The target was an EVE domain-containing protein from a Candidatus Bathyarchaeota archaeon: MVQLSNSGVKYWRITVDHPIQTDDTFEYKSLILGDWLRHDYISIGDENPEQASRKRFNEMQNGDKIAVVVDGCLWAVGEIKGFVHRIERKPLHSVRRNVIWYKIARAKLDCFDVPLKTKLANPNTVMSINEKDWNKIVEQLYTKCPEI

The starting design was a 90-residue helical minibinder: MTEKEARKITKKARREFGLEAAENPKKFNKKVEKKGEAEIVIEVLREMKKVLKDEKLRKKFKKKFALMMDFIMEDEKAKKKVKEFLEEVK

Co-folded model of the target and the binder:
């Protein structure tokens, strides 16, 4: 009897969306990014609930894998561990999902092979990654990218 | 002082809170546990004191800073303490 593997796991890449246009765009992104990594969550804005990235954010399931890419670097890999929820009193980035971080690293995307770098640098806030590419990203993260 | 000059002067202070937290979140959480959210934010504001004394720049940065506080800080007592500090800077 062949037992089916637990192959329903999906893989995602998220970046921090730009809530405020300034000369210091990374400054605002790093505040949000820092809060994610300190408090074990990811978030997205609630301004456009029909936006494709918001729909993908809602599609995530517990156990799905997530890579965080901001400003040309991969900052973390982890898994989704919570239902989507909204923080009513927050004006920005009010839609959240809790995560468990496997590794927090500051890895320049230039460390990765070009096809993987291109996928990780995609401008959409939330993108899916297939399993083969995810496995290569993790392998290269541990073998090609020095830890900071 | 121009807005461009003010952004240059304050860039380090405004970035270090986010970047430090992202680079080493566990260490930063211990710093917050020791000092408190309000004190870390107030340290940043003290470094911005020159810029905050300019009335035009103060009004502009206070609005942006209030948004950052509401997003980042969870503790309402800490938020009140930072708002009180901002009112003292004129």
């Amino acid at each position: 009897m062949v037992q089916l593997s637990n192959s329903g796991v999906k893989y995602w890449r998220i970046t921090v969306d730009h809530p405020i246009q300034t000369d210091d765009t990374f400054e605002y992104k790093s505040l949000i990014l820092g809060d994610w990594l300190r408090h074990d969550y990811i978030s997205i804005g609630d301004e456009n609930p029909e936006q494709a990235s918001r729909k993908r954010f809602n599609e995530m399931q517990n156990g799905d894998k997530i890579a965080v890419v901001v400003d040309g670097c991969l900052w973390a890999v982890g898994e989704i561990k919570g239902f989507v929820h909204r923080i009513e009193r927050k004006p920005l980035h009010s839609v959240r999902r809790n995560v468990i971080w496997y590794k927090i690293a500051r890895a320049k995307l230039d460390c990765f092979d070009v096809p993987l770098k291109t996928k990780l640098a995609n401008p959409n806030t939330v993108m899916s990654i297939n399993e083969k590419d995810w496995n290569k990203i993790v392998e290269q993260l541990y073998t090609k990218c020095p830890e900071i | 002082m121009t807005e461009k000059e003010a952004r240059k002067i304050t860039k380090k202070a405004r970035r270090e809170f986010g970047l430090e937290a992202a680079e080493n979140p566990k260490k930063f959480n211990k710093k917050v546990e020791k000092k408190g959210e309000a004190e870390i934010v107030i340290e940043v504001l003290r470094e911005m004191k020159k810029v905050l004394k300019d009335e035009k720049l103060r009004k502009k940065f206070k609005k942006k800073f209030a948004l950052m506080m509401d997003f980042i800080m969870e503790d309402e007592k800490a938020k009140k303490k930072v708002k009180e500090f901002l009112e003292e800077v004129k």

The site comprised a target loop (T22 to E27), the helical stretch from Y28 to R38, strand residues including W75 and I104, and loop residues R89 to H93 and R106. Binder helices 1, 2 and 4 supplied most contacts. All structures and binding effects here were predicted, not measured. Each candidate was compared with the parent, the best design up to that point.

## Candidate 1

P25->K — predicted call: far worse. In binder helix 2, proline had rested against target L37, R38 and I104. With lysine, no reliable binding arrangement emerged. A long, positive side chain probably suited neither the hydrophobic pair nor the arginine.

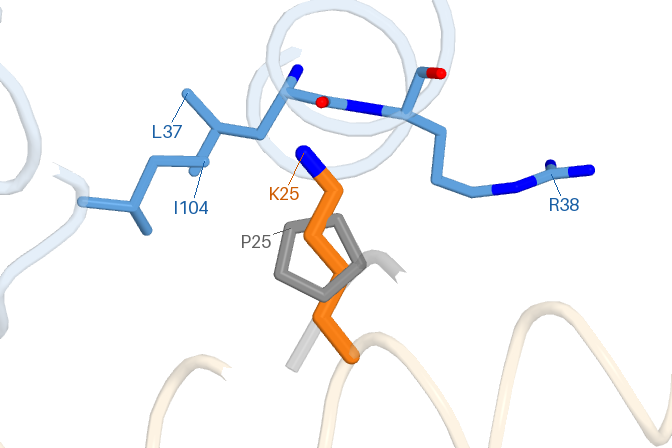
P25->K overlaid on the parent's pose by target L37, R38 and I104, with the old side chain gray, the new orange and target residues blue. Throughout, dashed lines are the polar contacts of just the one model drawn; the discussion ignores those that don't recur across predictions.

## Candidate 2

By prediction, R7->S/E23->S likely enhanced binding. Both sat in binder helix 1. R7 had only grazed target D23, and serine made no lasting contact. E23 gave up its packing on target W75 and salt bridge to R106. These losses did not explain the gain, and neither change was tested alone. The pair became part of the parent.

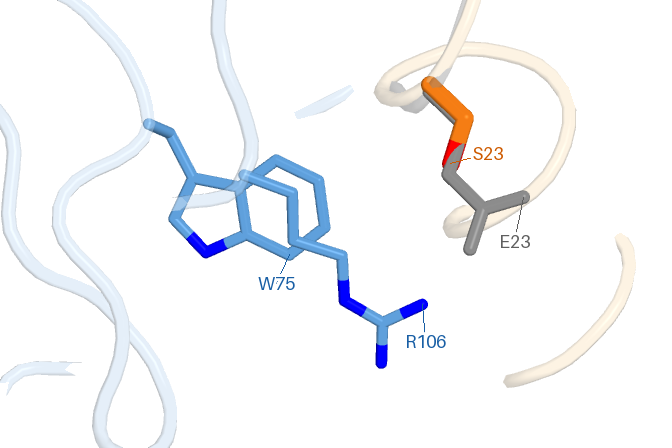
E23->S beside target W75 and R106.

## Candidate 3

With A21->L/F71->E, predicted binding was far worse. In helix 1, leucine added target L31 to alanine's contacts with G34 and R38. In helix 4, glutamate gained hydrogen bonds to the target backbone at L92 and H93 but lost phenylalanine's packing on I32. Crowding at binder position 21 or lost hydrophobic cover at 71 could have been responsible.

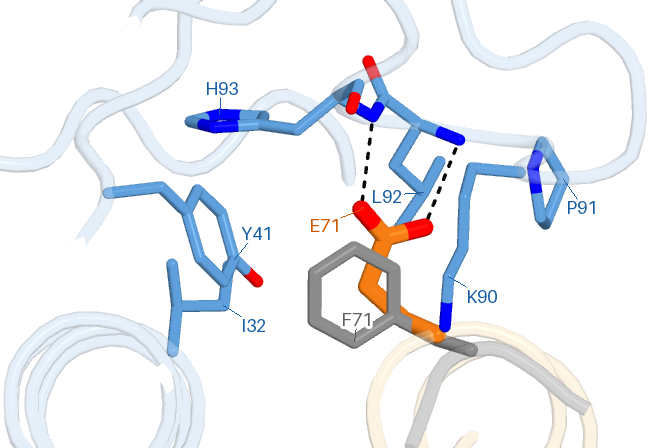
F71->E among target I32, Y41 and K90 to H93.

## Candidate 4

R14->T — predicted call: far better. This helix 1 arginine had leaned on target L31. Threonine kept that contact, added F26 and hydrogen-bonded to the backbone of E27. Binder T10, R15 and K64 also gained contacts with that loop, suggesting that a short, neutral, polar side chain let it settle closer. The change was carried forward.

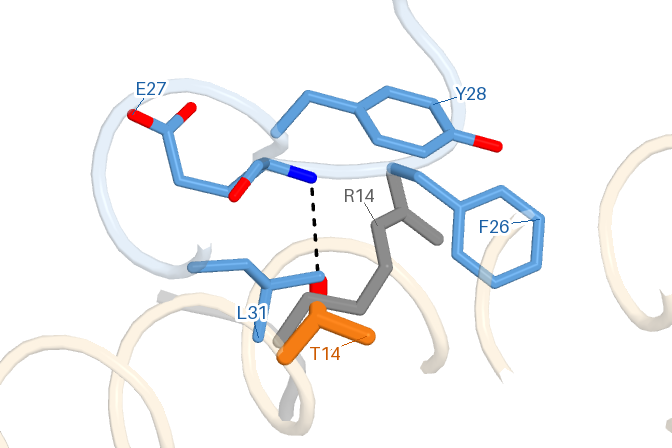
R14->T with target F26, E27, Y28 and L31.

## Candidate 5

In the prediction, K11->I likely had little effect on binding. The helix 1 lysine had touched target T25 and shared a backbone-to-backbone hydrogen bond with it. Isoleucine instead met target D23, D24 and E27, while binder T10 and T14 lost target F26. Gains and losses apparently cancelled, and the parent stayed.

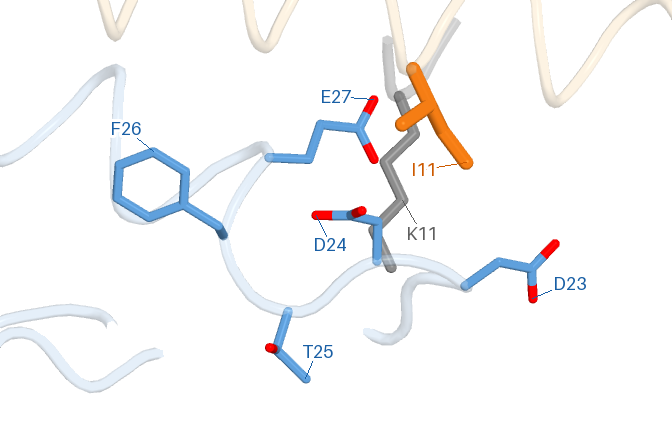
K11->I along target D23 to E27.

## Candidate 6

The T14->K variant was predicted to bind worse. Lysine touched only target E27, giving up threonine's backbone hydrogen bond and its packing on F26 and L31. A long, charged chain seemed a poor fit despite the acidic neighbour.

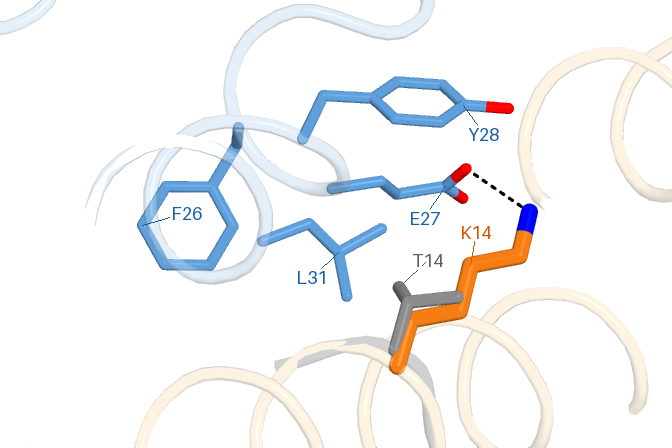
T14->K with target F26, E27, Y28 and L31.

## Candidate 7

F28->Y — predicted call: far worse. Both rings lay against target R38 from binder helix 2. Farther off, binder T10 and T14 lost target F26, and binder R15 lost a salt bridge to target D71. The local contacts did not explain why one hydroxyl cost so much.

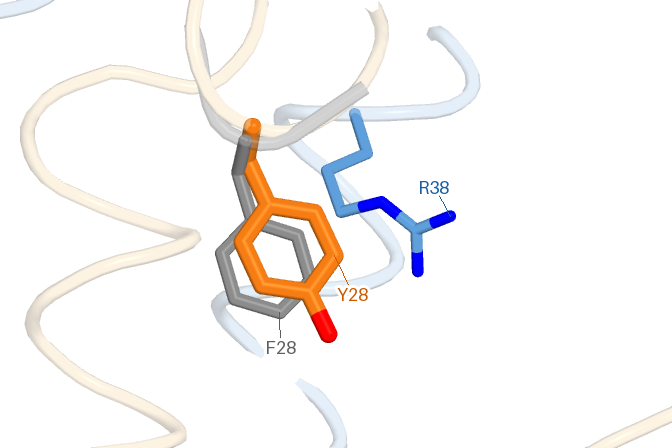
F28->Y against target R38.

## Candidate 8

As modelled, S23->E/P25->Y likely weakened binding greatly. Glutamate restored packing on target W75 and the salt bridge to R106. Tyrosine kept target R38 and I104 but lost L37, and binder N29 lost its hydrogen bond to the R38 backbone. As with lysine, a larger residue may have fitted proline's place poorly, though the two changes were not separated.

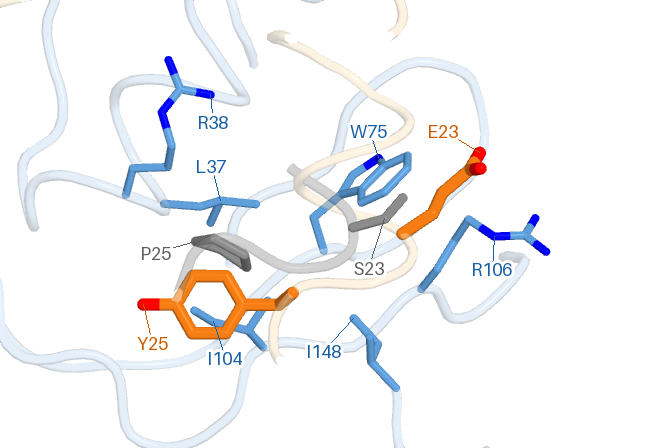
S23->E/P25->Y near target L37, R38, W75, I104 and R106.

## Candidate 9

For T14->D, predicted binding was far worse. No dependable placement was found to replace threonine's contacts with target F26, E27 and L31. Aspartate is similarly short, but its charge was probably unwelcome beside hydrophobic residues and an acidic loop.

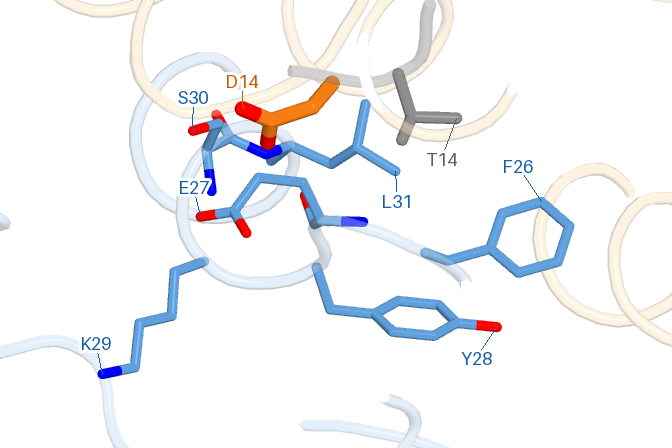
T14->D overlaid on the parent's pose by target F26 to L31.

## Candidate 10

A22->H — predicted call: worse. Near the end of helix 1, alanine had nestled against target L33 and W75. Histidine kept both and added G34 and L37, but binder R15 lost its salt bridge to target D71. The extra contacts did not help, perhaps because a bulky, polar ring strained a close hydrophobic fit.

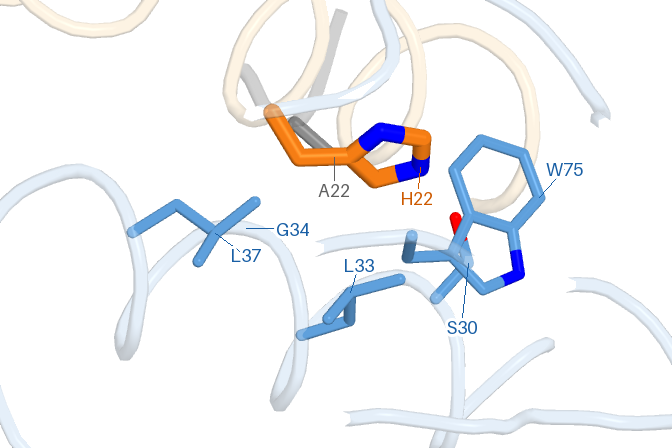
A22->H among target S30, L33, G34, L37 and W75.

## Candidate 11

The prediction was that G18->Q likely diminished binding sharply. This helix 1 glycine had just brushed target S30, L31 and G34, and the variant could not be placed with confidence. The two helices probably passed too close for a long side chain.

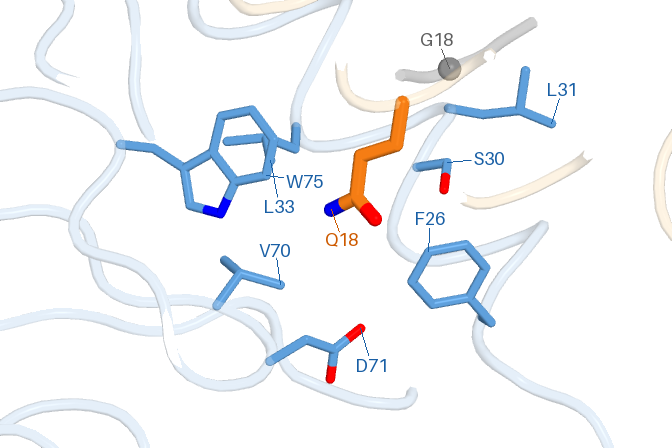
G18->Q near target F26, S30, L31, L33 and W75.

## Candidate 12

The K11->F variant was predicted to bind better. Unlike isoleucine, phenylalanine preserved the backbone hydrogen bond with target T25, and it lay across D24, F26 and E27. Binder T10 and M68 gained hydrogen bonds to target T25 and Y28, respectively. The flat ring seemed to cover more of the loop without dislodging it. This became the parent.

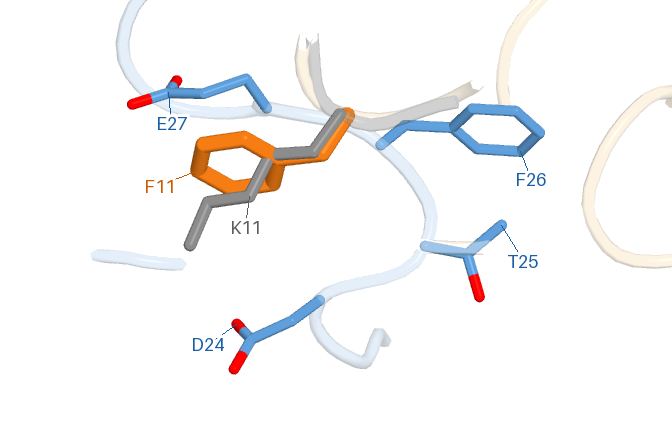
K11->F along target D24 to E27.

## Candidate 13

F28->Y, now on the F11 parent — predicted call: far worse. The ring still met target R38, but binder M68 lost its hydrogen bond to target Y28, and binder E74 its salt bridge to target R89. The repeat suggested that the hydroxyl was poorly accommodated, though the contacts did not show why.

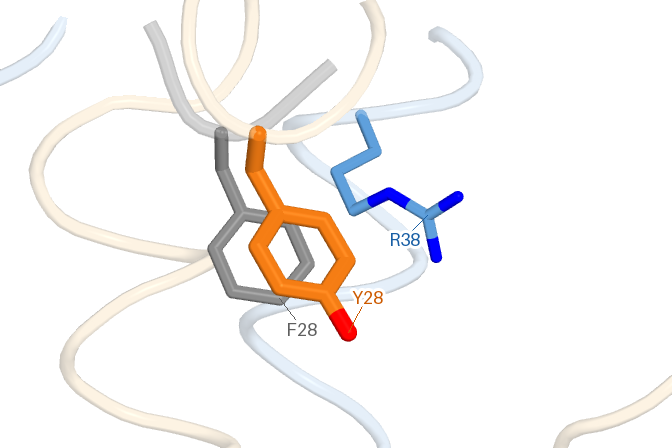
F28->Y beside target R38.

## Candidate 14

According to the prediction, R15->E likely reduced binding greatly. The helix 1 arginine had lain against target E27, whereas glutamate held no stable contact. Repulsion from target E27 and nearby D71 was a plausible cause.

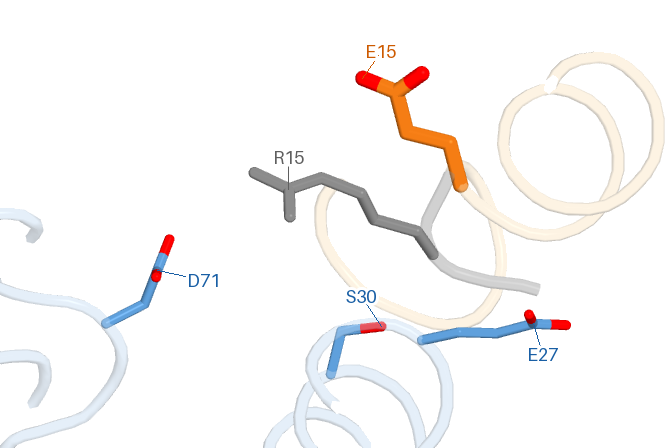
R15->E near target E27, S30 and D71.

## Candidate 15

With T14->I, predicted binding was worse. Isoleucine touched target E27 and L31 but lost F26 and the hydrogen bond to the E27 backbone. Binder T10 also lost target T25 and F26. Since isoleucine branches like threonine, the missing hydroxyl or added bulk probably mattered.

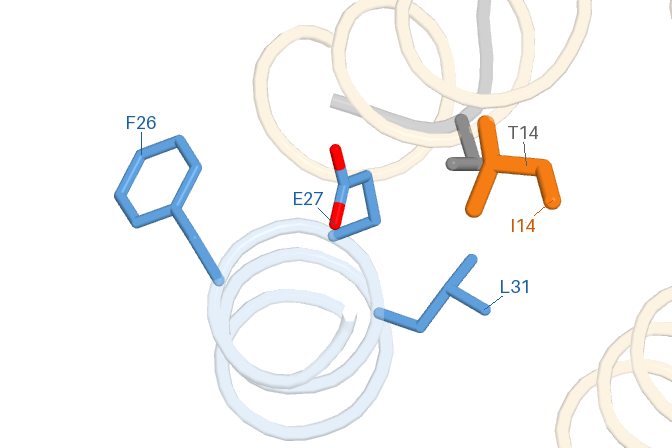
T14->I with target F26, E27 and L31.

## Candidate 16

A21->E — predicted call: far worse. Alanine had sat against target G34 and R38, and glutamate yielded no convincing arrangement of the complex. Although it could in principle pair with R38, it probably lacked room over G34 and brought negative charge near target D35.

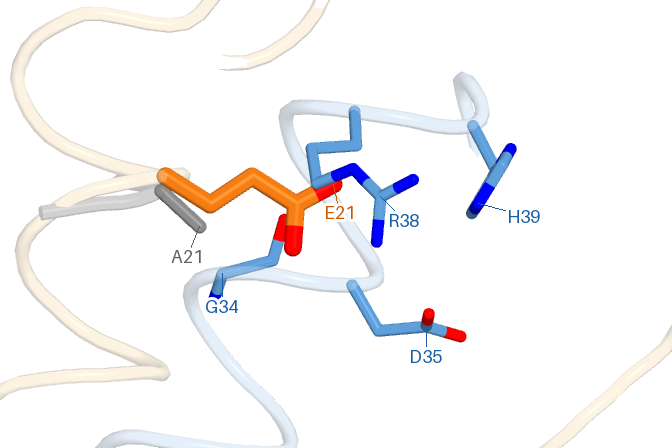
A21->E overlaid on the parent's pose by target G34, D35, R38 and H39.

## Candidate 17

As computed, E74->H likely left binding about the same. In the binder loop after helix 4, glutamate had formed salt bridges with target R89 and K90. Histidine instead hydrogen-bonded to target D35 and touched H39. The exchange appeared roughly even, and the parent was retained.

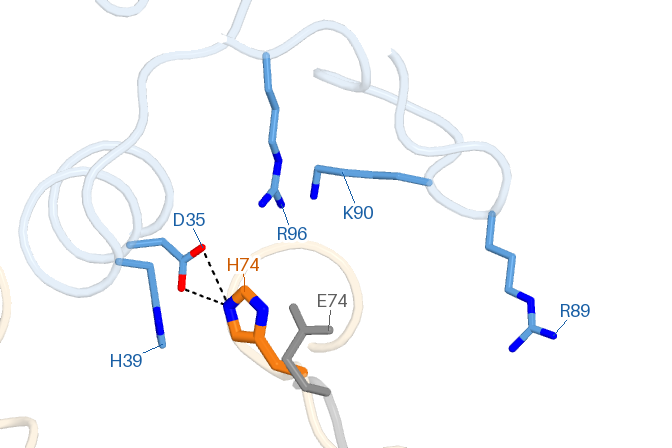
E74->H among target D35, H39, R89 and K90.

## The resulting design

Candidate 12 was the best overall, carrying R7->S/K11->F/R14->T/E23->S. Its interface was confidently modelled, and its predicted binding was far better than the starting design's.

Its sequence was: MTEKEASKITFKATREFGLEAASNPKKFNKKVEKKGEAEIVIEVLREMKKVLKDEKLRKKFKKKFALMMDFIMEDEKAKKKVKEFLEEVK

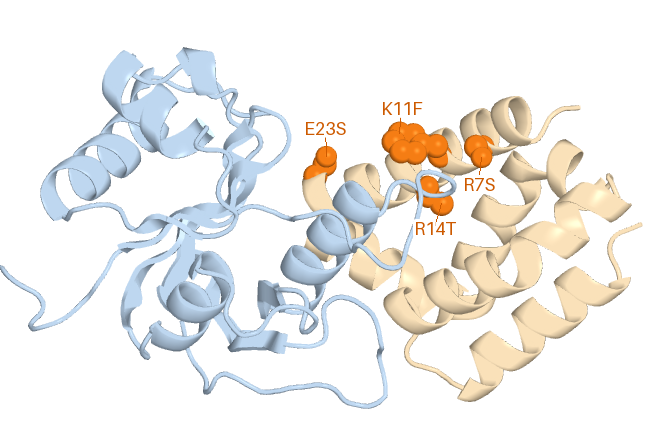
The final complex, with the target pale blue, the binder pale orange and side chains differing from the start as orange spheres.

## What this target wanted

The predictions favored a close fit between binder helix 1 and target D24 to L31. Binder position 11 did best with an aromatic ring, and 14 with threonine, which combined compact packing with a hydrogen bond to the target backbone. Longer, charged or purely hydrophobic residues at 14 fared worse. At binder position 15, arginine was strongly preferred to glutamate.

Along target S30 to R38, the predictions favored small binder residues: G18, A21, A22 and P25. Every candidate that enlarged one did worse. Against target R38, binder position 28 needed phenylalanine rather than tyrosine.

Binder F17, M68, F71 and I72 provided hydrophobic cover for target L31 and I32, and binder N29 hydrogen-bonded to target R38, but none was tested alone. The salt bridges from binder positions 23 and 74 appeared dispensable. Overall, the predictions argued against adding bulk or charge where the helices met, even when it offered more contacts.